Side-chain replacements in a minibinder against the Paenibacillus RNA polymerase alpha chain C-terminal domain

A phenylalanine near the end of a helix marked the binding site on the target, the C-terminal domain of the RNA polymerase alpha chain from Paenibacillus. Leucines, a tryptophan and many charged side chains made up much of the remaining surface. Every structure described here was predicted, and every statement about binding was inferred from those predictions without any measurement.

Target sequence: MSEHTIIPLTISHSLIAAEWDSERNKKLTPDDVHAASHRRAWWVCQYGHVEFNPVRIRVRDIGCAACKSARWKKEMAERIKLRHELEGTFKDLEYHPEMSLKEIFKVTTPMEGSLDDLINKKVEARIYNCLLRARLDTVDEILELNYEELCRVRNLGDLSIRRLYEVLKDYASKNADSLSSES

Starting sequence of the 94-residue minibinder: SEEEEEERKKEIQIGKNLNALGSDLRAFAKWVRLLKYLSEEEKQKAKAKMREWANVLQSQIEFAKQLTRDPAKKARAQSQLNILDELRKQLEAQ

The two are predicted to dock like this:
Amino acid sequence: MSEHTIIPLTISHSLIAAEWDSERNKKLTPDDVHAASHRRAWWVCQYGHVEFNPVRIRVRDIGCAACKSARWKKEMAERIKLRHELEGTFKDLEYHPEMSLKEIFKVTTPMEGSLDDLINKKVEARIYNCLLRARLDTVDEILELNYEELCRVRNLGDLSIRRLYEVLKDYASKNADSLSSES
Amino acid sequence: SEEEEEERKKEIQIGKNLNALGSDLRAFAKWVRLLKYLSEEEKQKAKAKMREWANVLQSQIEFAKQLTRDPAKKARAQSQLNILDELRKQLEAQ
């Protein structure tokens, strides 16, 4: 029979007892309550948040609800901000992986140019030779391909495909500007 | 009771938060598959930002798991953590 032995909060949960708001609790002290007490008390955390809760809830929830809420809100704001930034990065790419390069780069009119105009064979010899061997002689022919079709080009690996995307993006941007200015 | 009603409202909000986190995990998965269409420079920038996003997602899922008293929501949060772990691996494989 240990029900007559009351362990004060200051003994059982010293860190929680340290958050006791002595000024607001007046004569009630953490020595007067046990950890399972239903008695409501005032608490102030190290950051100054003042709360009024039963002792048992403060113990069970391990401290300040406002701190937990503030952490959640701060992290939620950062999560939403990062999502928006990533949405901006990917909004023009949210498409089926079978989309042609023409569709990906939003080329709406025939694009002039040969493989020689697109690829500097002295700098990108591997990419140039892979495309030439595959009989992809013009920018428009290349733009009609999708990712899966590019993967079928012999010896054209993932790094080369990514580099090809960079080259095509730059080429389309420069030539789209030229076409716009003459129209 | 007043305490029971407050706990019910908190549990409803935790459920809504887990729904939003699930939506973000689906967006994460989609964007991992789209990384291959970015230039190498843009890809590395996106991967860094997705790592930051993954860290925040993990923290929020773990916090929701700690806060809820509902075993079903704890299991759901743990499933989301497992999914996020797999997505981190897929991200780095890109």

The starting design met the target with its first two helices. Binder W31, L34, L35, L38, A46 and M50 gathered around target F90, while binder W53 lay against target R79, L82, R83 and L86. Further along, binder N17, Q60 and F63 touched target W72. Each mutant was made from, and compared with, the best design so far, called the parent sequence.

The first mutant combined E to Y at position 3, A to Q at position 46 and E to A at position 52, and it ranked about level with the parent sequence. Y3 exchanged a salt bridge to target R56 for packing on I57, and Q46 hydrogen-bonded to target T89 where alanine had touched F90. A52 removed a negative charge near target E78 but gave up most of the contact with L82. Gains and losses may have cancelled, and none of the replacements was kept.

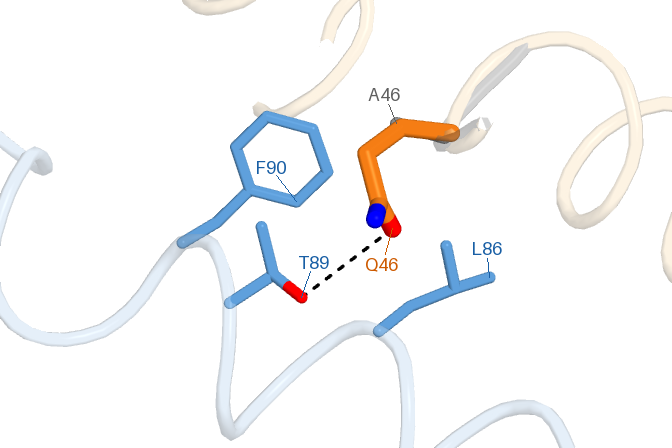
A to Q at position 46 beside target L86, T89 and F90, with the old side chain in gray, the new one in orange and target residues in blue. Here and below, any dashes link polar atoms that lie close in one sampled model; only those that persist from model to model count as bonds in the text.

Replacing E with D at position 41 left predicted affinity essentially unchanged, and the parent sequence stood. Neither acid made a lasting target contact from this site in helix 2, which probably explains the tolerance, although binder A46 lost its contact with target F90.

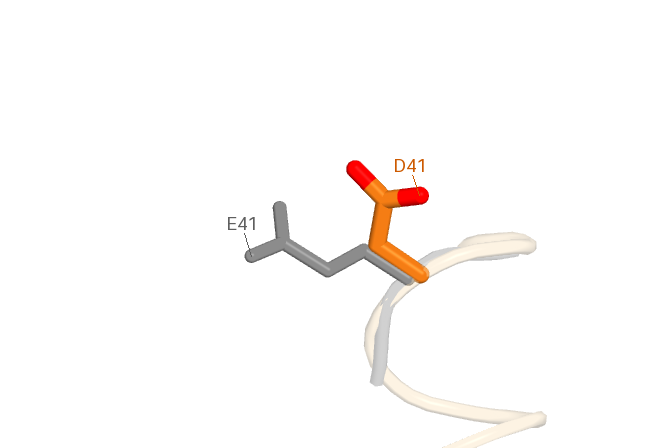
E to D at position 41, with no target residue near enough to be drawn.

S to Q at position 39, in the loop after helix 1, scored about the same and was not retained. Serine had no stable partner, whereas Q39 rested on target D158 and L159 and made a backbone hydrogen bond to D158. Binder K30 and W31 lost their bonds to target E94, perhaps offsetting the gain.

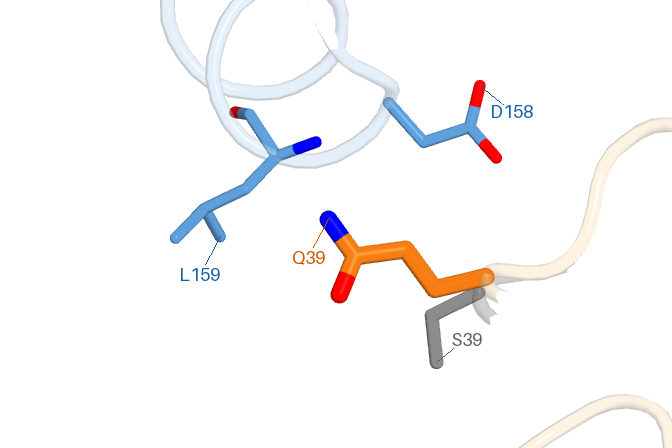
S to Q at position 39, with target D158 and L159.

With L to D at position 67, predicted affinity increased, and this mutant became the parent sequence. The leucine in helix 2 had only grazed target K68, and the aspartate sat near the similarly charged target D61. Salt bridges from binder E3 to target R56 and from binder K30 to target E94 were also lost. These contacts did not explain the gain, though a polar residue may suit a position with so little to pack against.

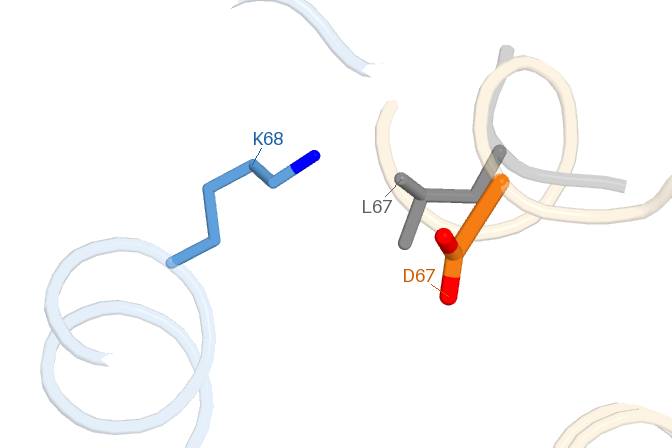
L to D at position 67, near target K68.

D to W at position 24 was predicted to bind far worse and was discarded. From helix 1, the aspartate had formed salt bridges with target R79 and R83, but the mutant could not be placed on the target with confidence. A bulky, neutral ring presumably could not stand in for a small carboxylate beside the arginines.

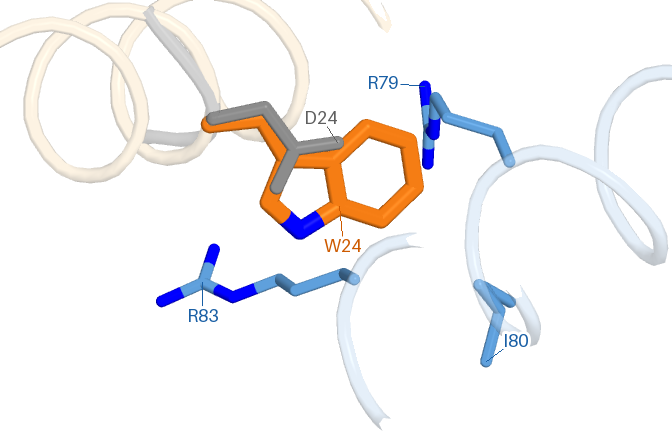
D to W at position 24, superimposed on the parent pose with target R79, I80 and R83.

A to S at position 64 made no appreciable difference to the ranking, so alanine stayed. It had no persistent contact, and serine only brushed target W72, suggesting that a hydroxyl had little to offer at this point in helix 2.

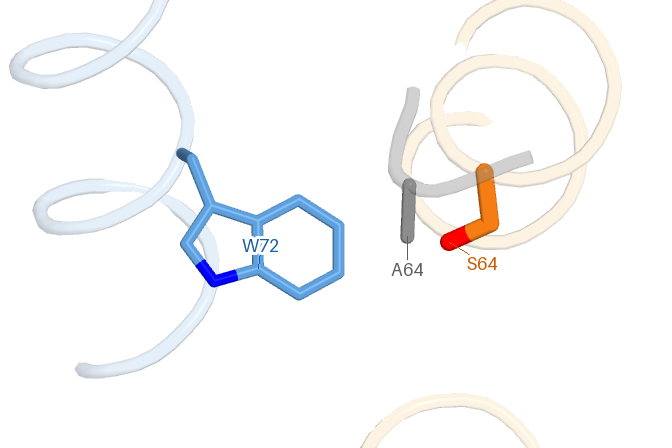
A to S at position 64, near target W72.

A mutant carrying W to F at position 31, E to K at position 42 and S to A at position 79 ranked higher and became the parent sequence. In helix 1, F31 kept the tryptophan's packing on target L86, E87 and F90 but no longer reached R83. In helix 2, where E42 had lacked a partner, K42 formed a salt bridge with target E94 and hydrogen bonds to the backbone of T89 and D92, interactions well suited to a lysine. Position 79, in helix 3, made no lasting contact in either form. Backbone hydrogen bonds also appeared from binder K36 to target R162 and from binder Y37 to target E94. This comparison alone could not apportion the credit.

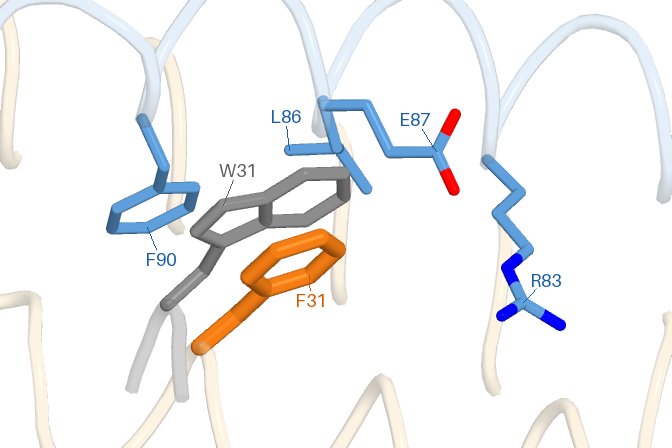
W to F at position 31, with target R83, L86, E87 and F90.

Together, E to L at position 2, E to M at position 7 and N to D at position 17 scored on a par with the parent sequence and were not adopted. Position 2 stayed out of contact, M7 gave up a salt bridge to target R60, and D17 lay on target W72 as asparagine had. A new salt bridge between binder K36 and target E148 may have compensated for the lost one.

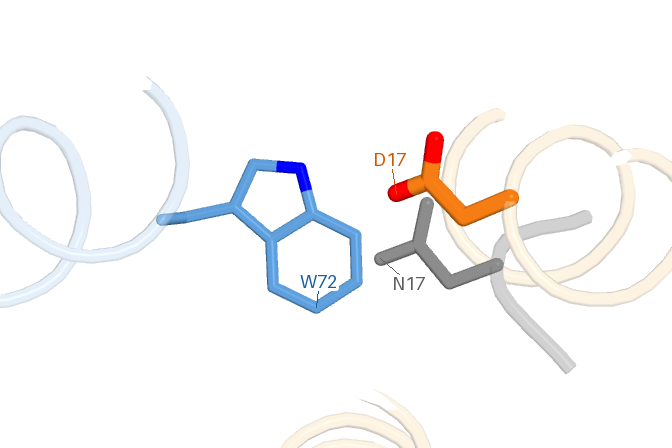
N to D at position 17, beside target W72.

Predicted affinity fell with A to Y at position 46, and alanine was kept. It had touched target F90, whereas tyrosine lay on L86 and T89 and hydrogen-bonded to the latter. Binder K36 and Y37 lost their backbone bonds to target R162 and E94, and Y37 left target L93. Since glutamine had been tolerated in an earlier combination, the rigid ring may have been harder to accommodate without disturbing the end of helix 1.

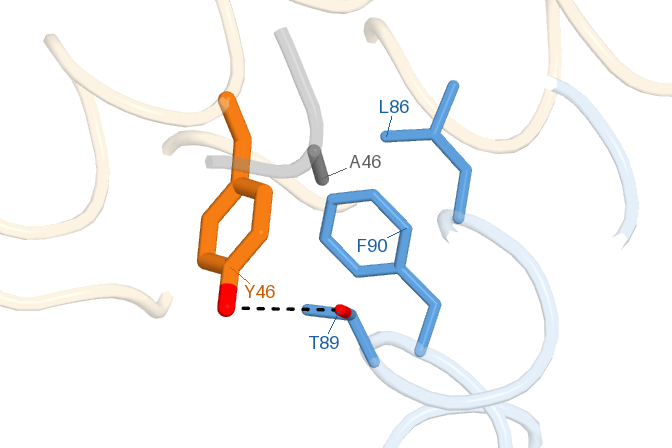
A to Y at position 46, with target L86, T89 and F90.

N to V at position 17 ranked lower and was dropped. Both residues packed against target W72, and binder W53 gained a hydrogen bond to the backbone of target R79, so the contacts gave no clear cause. The tolerance of aspartate suggested that this site prefers a small polar side chain to a branched hydrophobic one.

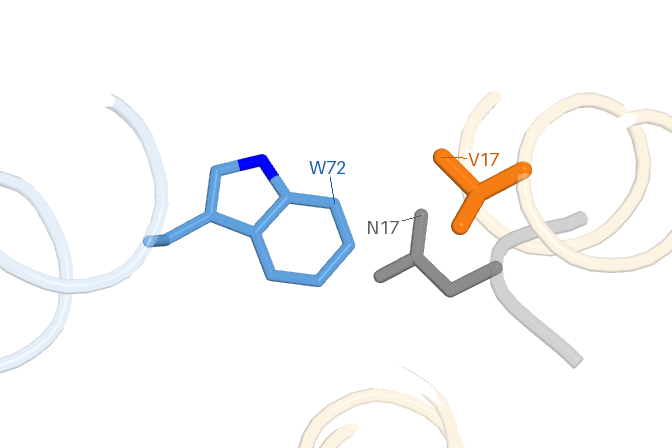
N to V at position 17, beside target W72.

On replacement of D with P at position 24, predicted affinity decreased sharply, leaving the parent sequence in place. Proline still touched target R79, but the salt bridges to R79 and R83 were gone. The binder shifted, and its K36 and Y37 lost their backbone hydrogen bonds to the target. Proline may have distorted helix 1, but the missing negative charge, shared with the tryptophan mutant, was the likelier common cause.

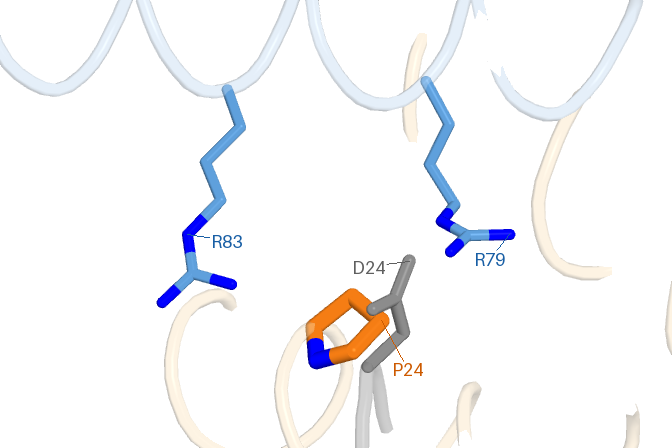
D to P at position 24, with target R79 and R83.

The combination of N to D at position 17, S to D at position 23 and S to D at position 59 was predicted to bind about equally well and was not carried forward. D17 remained on target W72, while D23 lost the serine's hydrogen bond to target R83. D59 traded hydrogen bonds to target R71 and E75 for a like-charge approach to E75. The serine bonds were perhaps dispensable, or were balanced by a salt bridge gained between binder K36 and target E148.

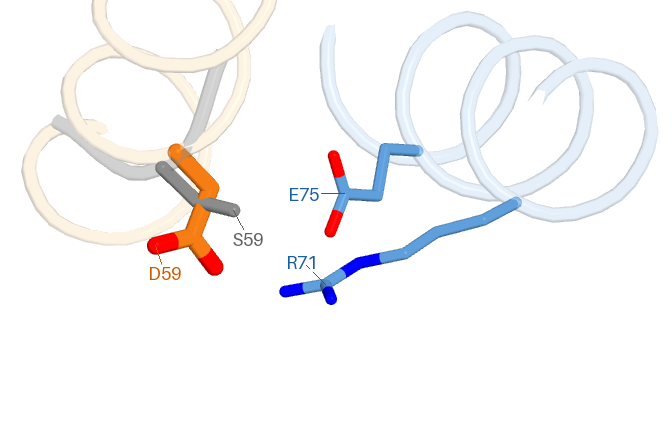
S to D at position 59, with target R71 and E75.

F to W at position 31, which restored the starting residue, scored below the parent sequence, so phenylalanine stayed. Tryptophan again reached target R83, but binder D24 stopped packing on target R79, and the backbone bonds from binder K36 and Y37 to target R162 and E94 disappeared. The same contacts had arrived with the triple replacement that introduced F31. This reversal isolated a contribution from the smaller ring, which apparently let helix 1 settle more favorably.

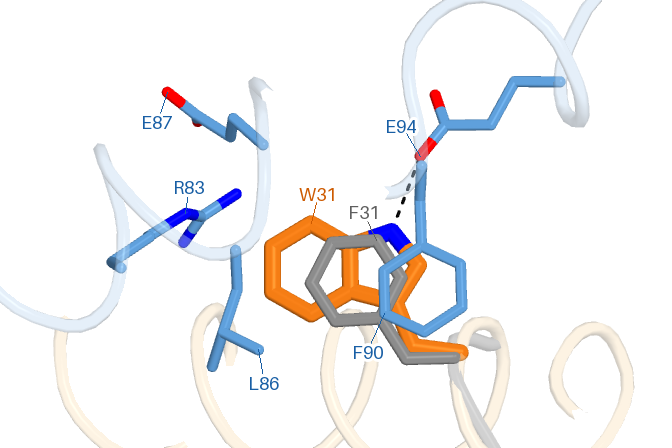
F to W at position 31, with target R83, L86, E87, F90 and E94.

K to I at position 49 was predicted to bind worse and was set aside. Isoleucine preserved the packing from helix 2 on target L82 and L86 but could not form the salt bridge to E85. Binder M50 and Q60 also lost contact with target F90 and M76, respectively. Lysine probably fitted because it offered both a hydrocarbon stem for the leucines and a charged tip for the glutamate.

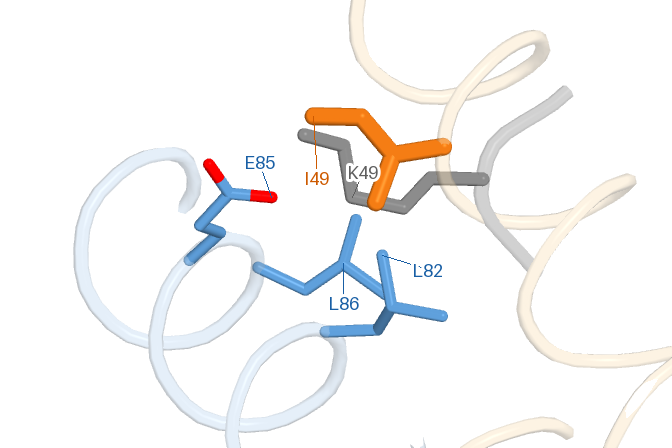
K to I at position 49, with target L82, E85 and L86.

When E to L at position 3, E to S at position 7 and M to Q at position 50 were combined, predicted affinity decreased, and none was kept. The first two removed salt bridges to target R56 and R60. The more polar Q50 retained the methionine's contact with target L86 but not with F90, and binder S39 and K42 lost hydrogen bonds to target E94 and D92. Each glutamate had been replaced in other combinations without net cost, which pointed tentatively to position 50, although losing both might also have mattered.

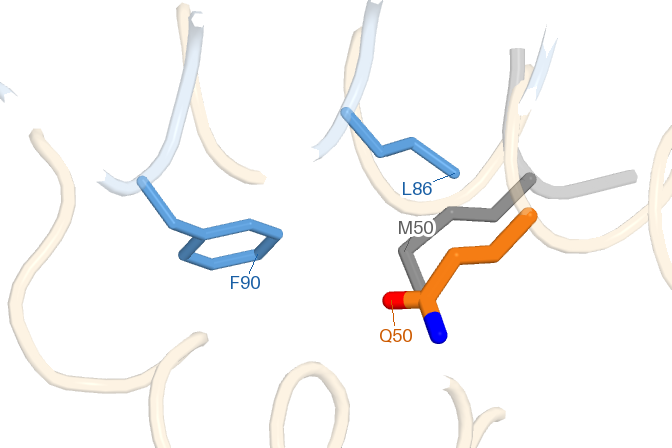
M to Q at position 50, with target L86 and F90.

A mutant with L to I at position 35, K to N at position 36 and D to W at position 67 ranked far lower and was rejected. I35 stayed on target F90, N36 lost the backbone hydrogen bond to target R162, and W67 scarcely reached target K68, where aspartate had lain near D61. Binder K42 also lost its bond to target D92. A poorly packed hydrophobic residue at position 67 recalled the starting leucine, but the large drop could not be assigned to any one replacement.

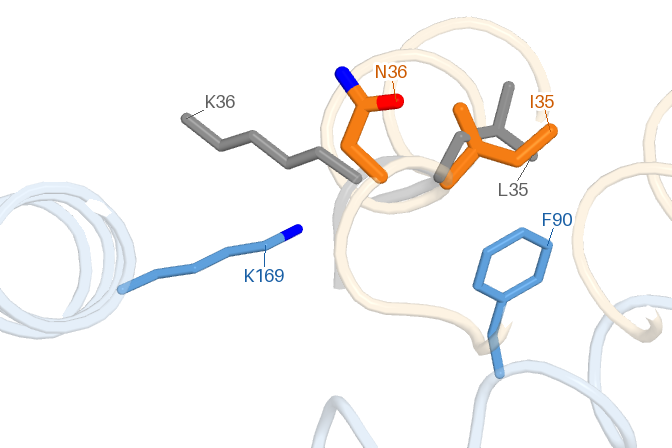
K to N at position 36 and L to I at position 35, with target F90 and K169.

Combining N to D at position 17, Y to N at position 37 and Q to L at position 60 gave a mutant that scored below the parent sequence and did not replace it. D17 again lay on target W72. Y37 had touched target L93, Y95, P97, Y147 and E148 and hydrogen-bonded to E94, Y95 and E148, whereas N37 kept only the L93 contact. L60 preserved the glutamine's packing but lost its hydrogen bonds to target R79 and the W72 backbone. The loss of the broad aromatic contact, of these polar bonds, or of both could have been responsible.

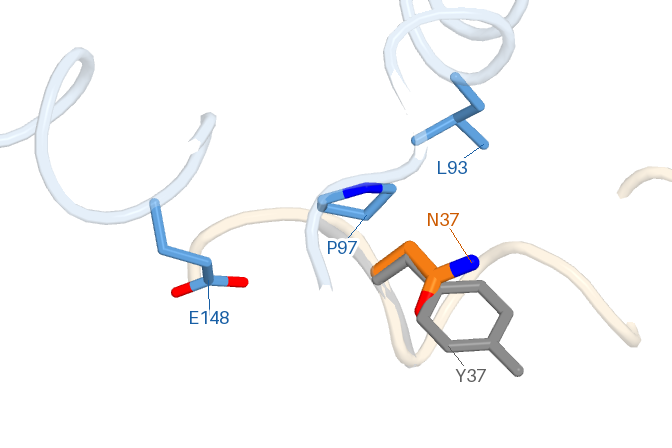
Y to N at position 37, with target L93, P97 and E148.

With E to D at position 7, predicted affinity held steady, and the parent sequence was retained. The shorter acid kept the salt bridge to target R60, suggesting that side-chain length mattered little here, although binder Q60 no longer touched target M76.

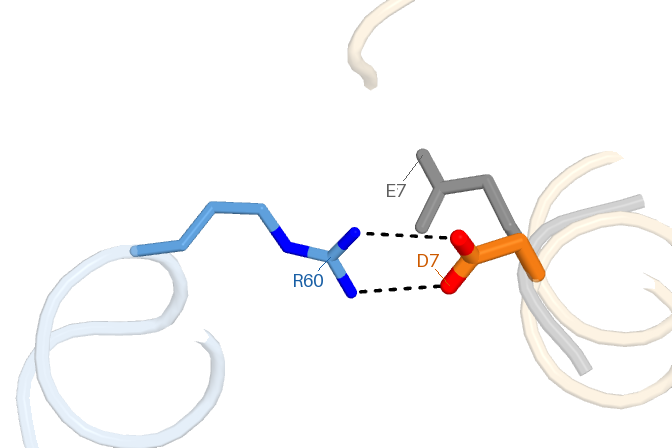
E to D at position 7, near target R60.

The best design overall carried W to F at position 31, E to K at position 42, L to D at position 67 and S to A at position 79. It ranked far higher than the starting design, and its interface was predicted with confidence.

Final sequence: SEEEEEERKKEIQIGKNLNALGSDLRAFAKFVRLLKYLSEEKKQKAKAKMREWANVLQSQIEFAKQDTRDPAKKARAQAQLNILDELRKQLEAQ

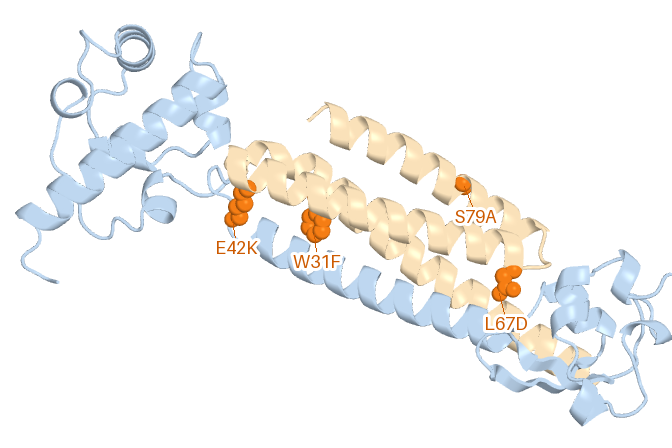
The final complex, with the target in pale blue, the binder in pale orange and side chains that differ from the start as orange spheres.

Taken together, the predictions favored a binder with aspartate at position 24, facing target R79 and R83, and a closely fitted hydrophobic group around target L86 and F90. In that group, phenylalanine was preferred to tryptophan at position 31 and alanine to tyrosine at 46, alongside binder L34, L35, L38 and M50. They also favored lysine at 49 for target L82, E85 and L86, a small polar residue at 17 beside target W72, and aspartate over leucine at 67. Support for binder Y37 and K42 along the target loop, and for M50 and Q60, came only from contacts and combined replacements, while binder W53 and F63 packed on the target but were never varied.

Positions 39, 41 and 64 accepted the polar replacements tried, and position 7 accepted either acid. The predictions weighed most heavily against tryptophan or proline at position 24 and against the joint replacement of positions 35, 36 and 67. They also disfavored larger rings beside target F90 and branched hydrophobic residues at binder positions 17 and 49.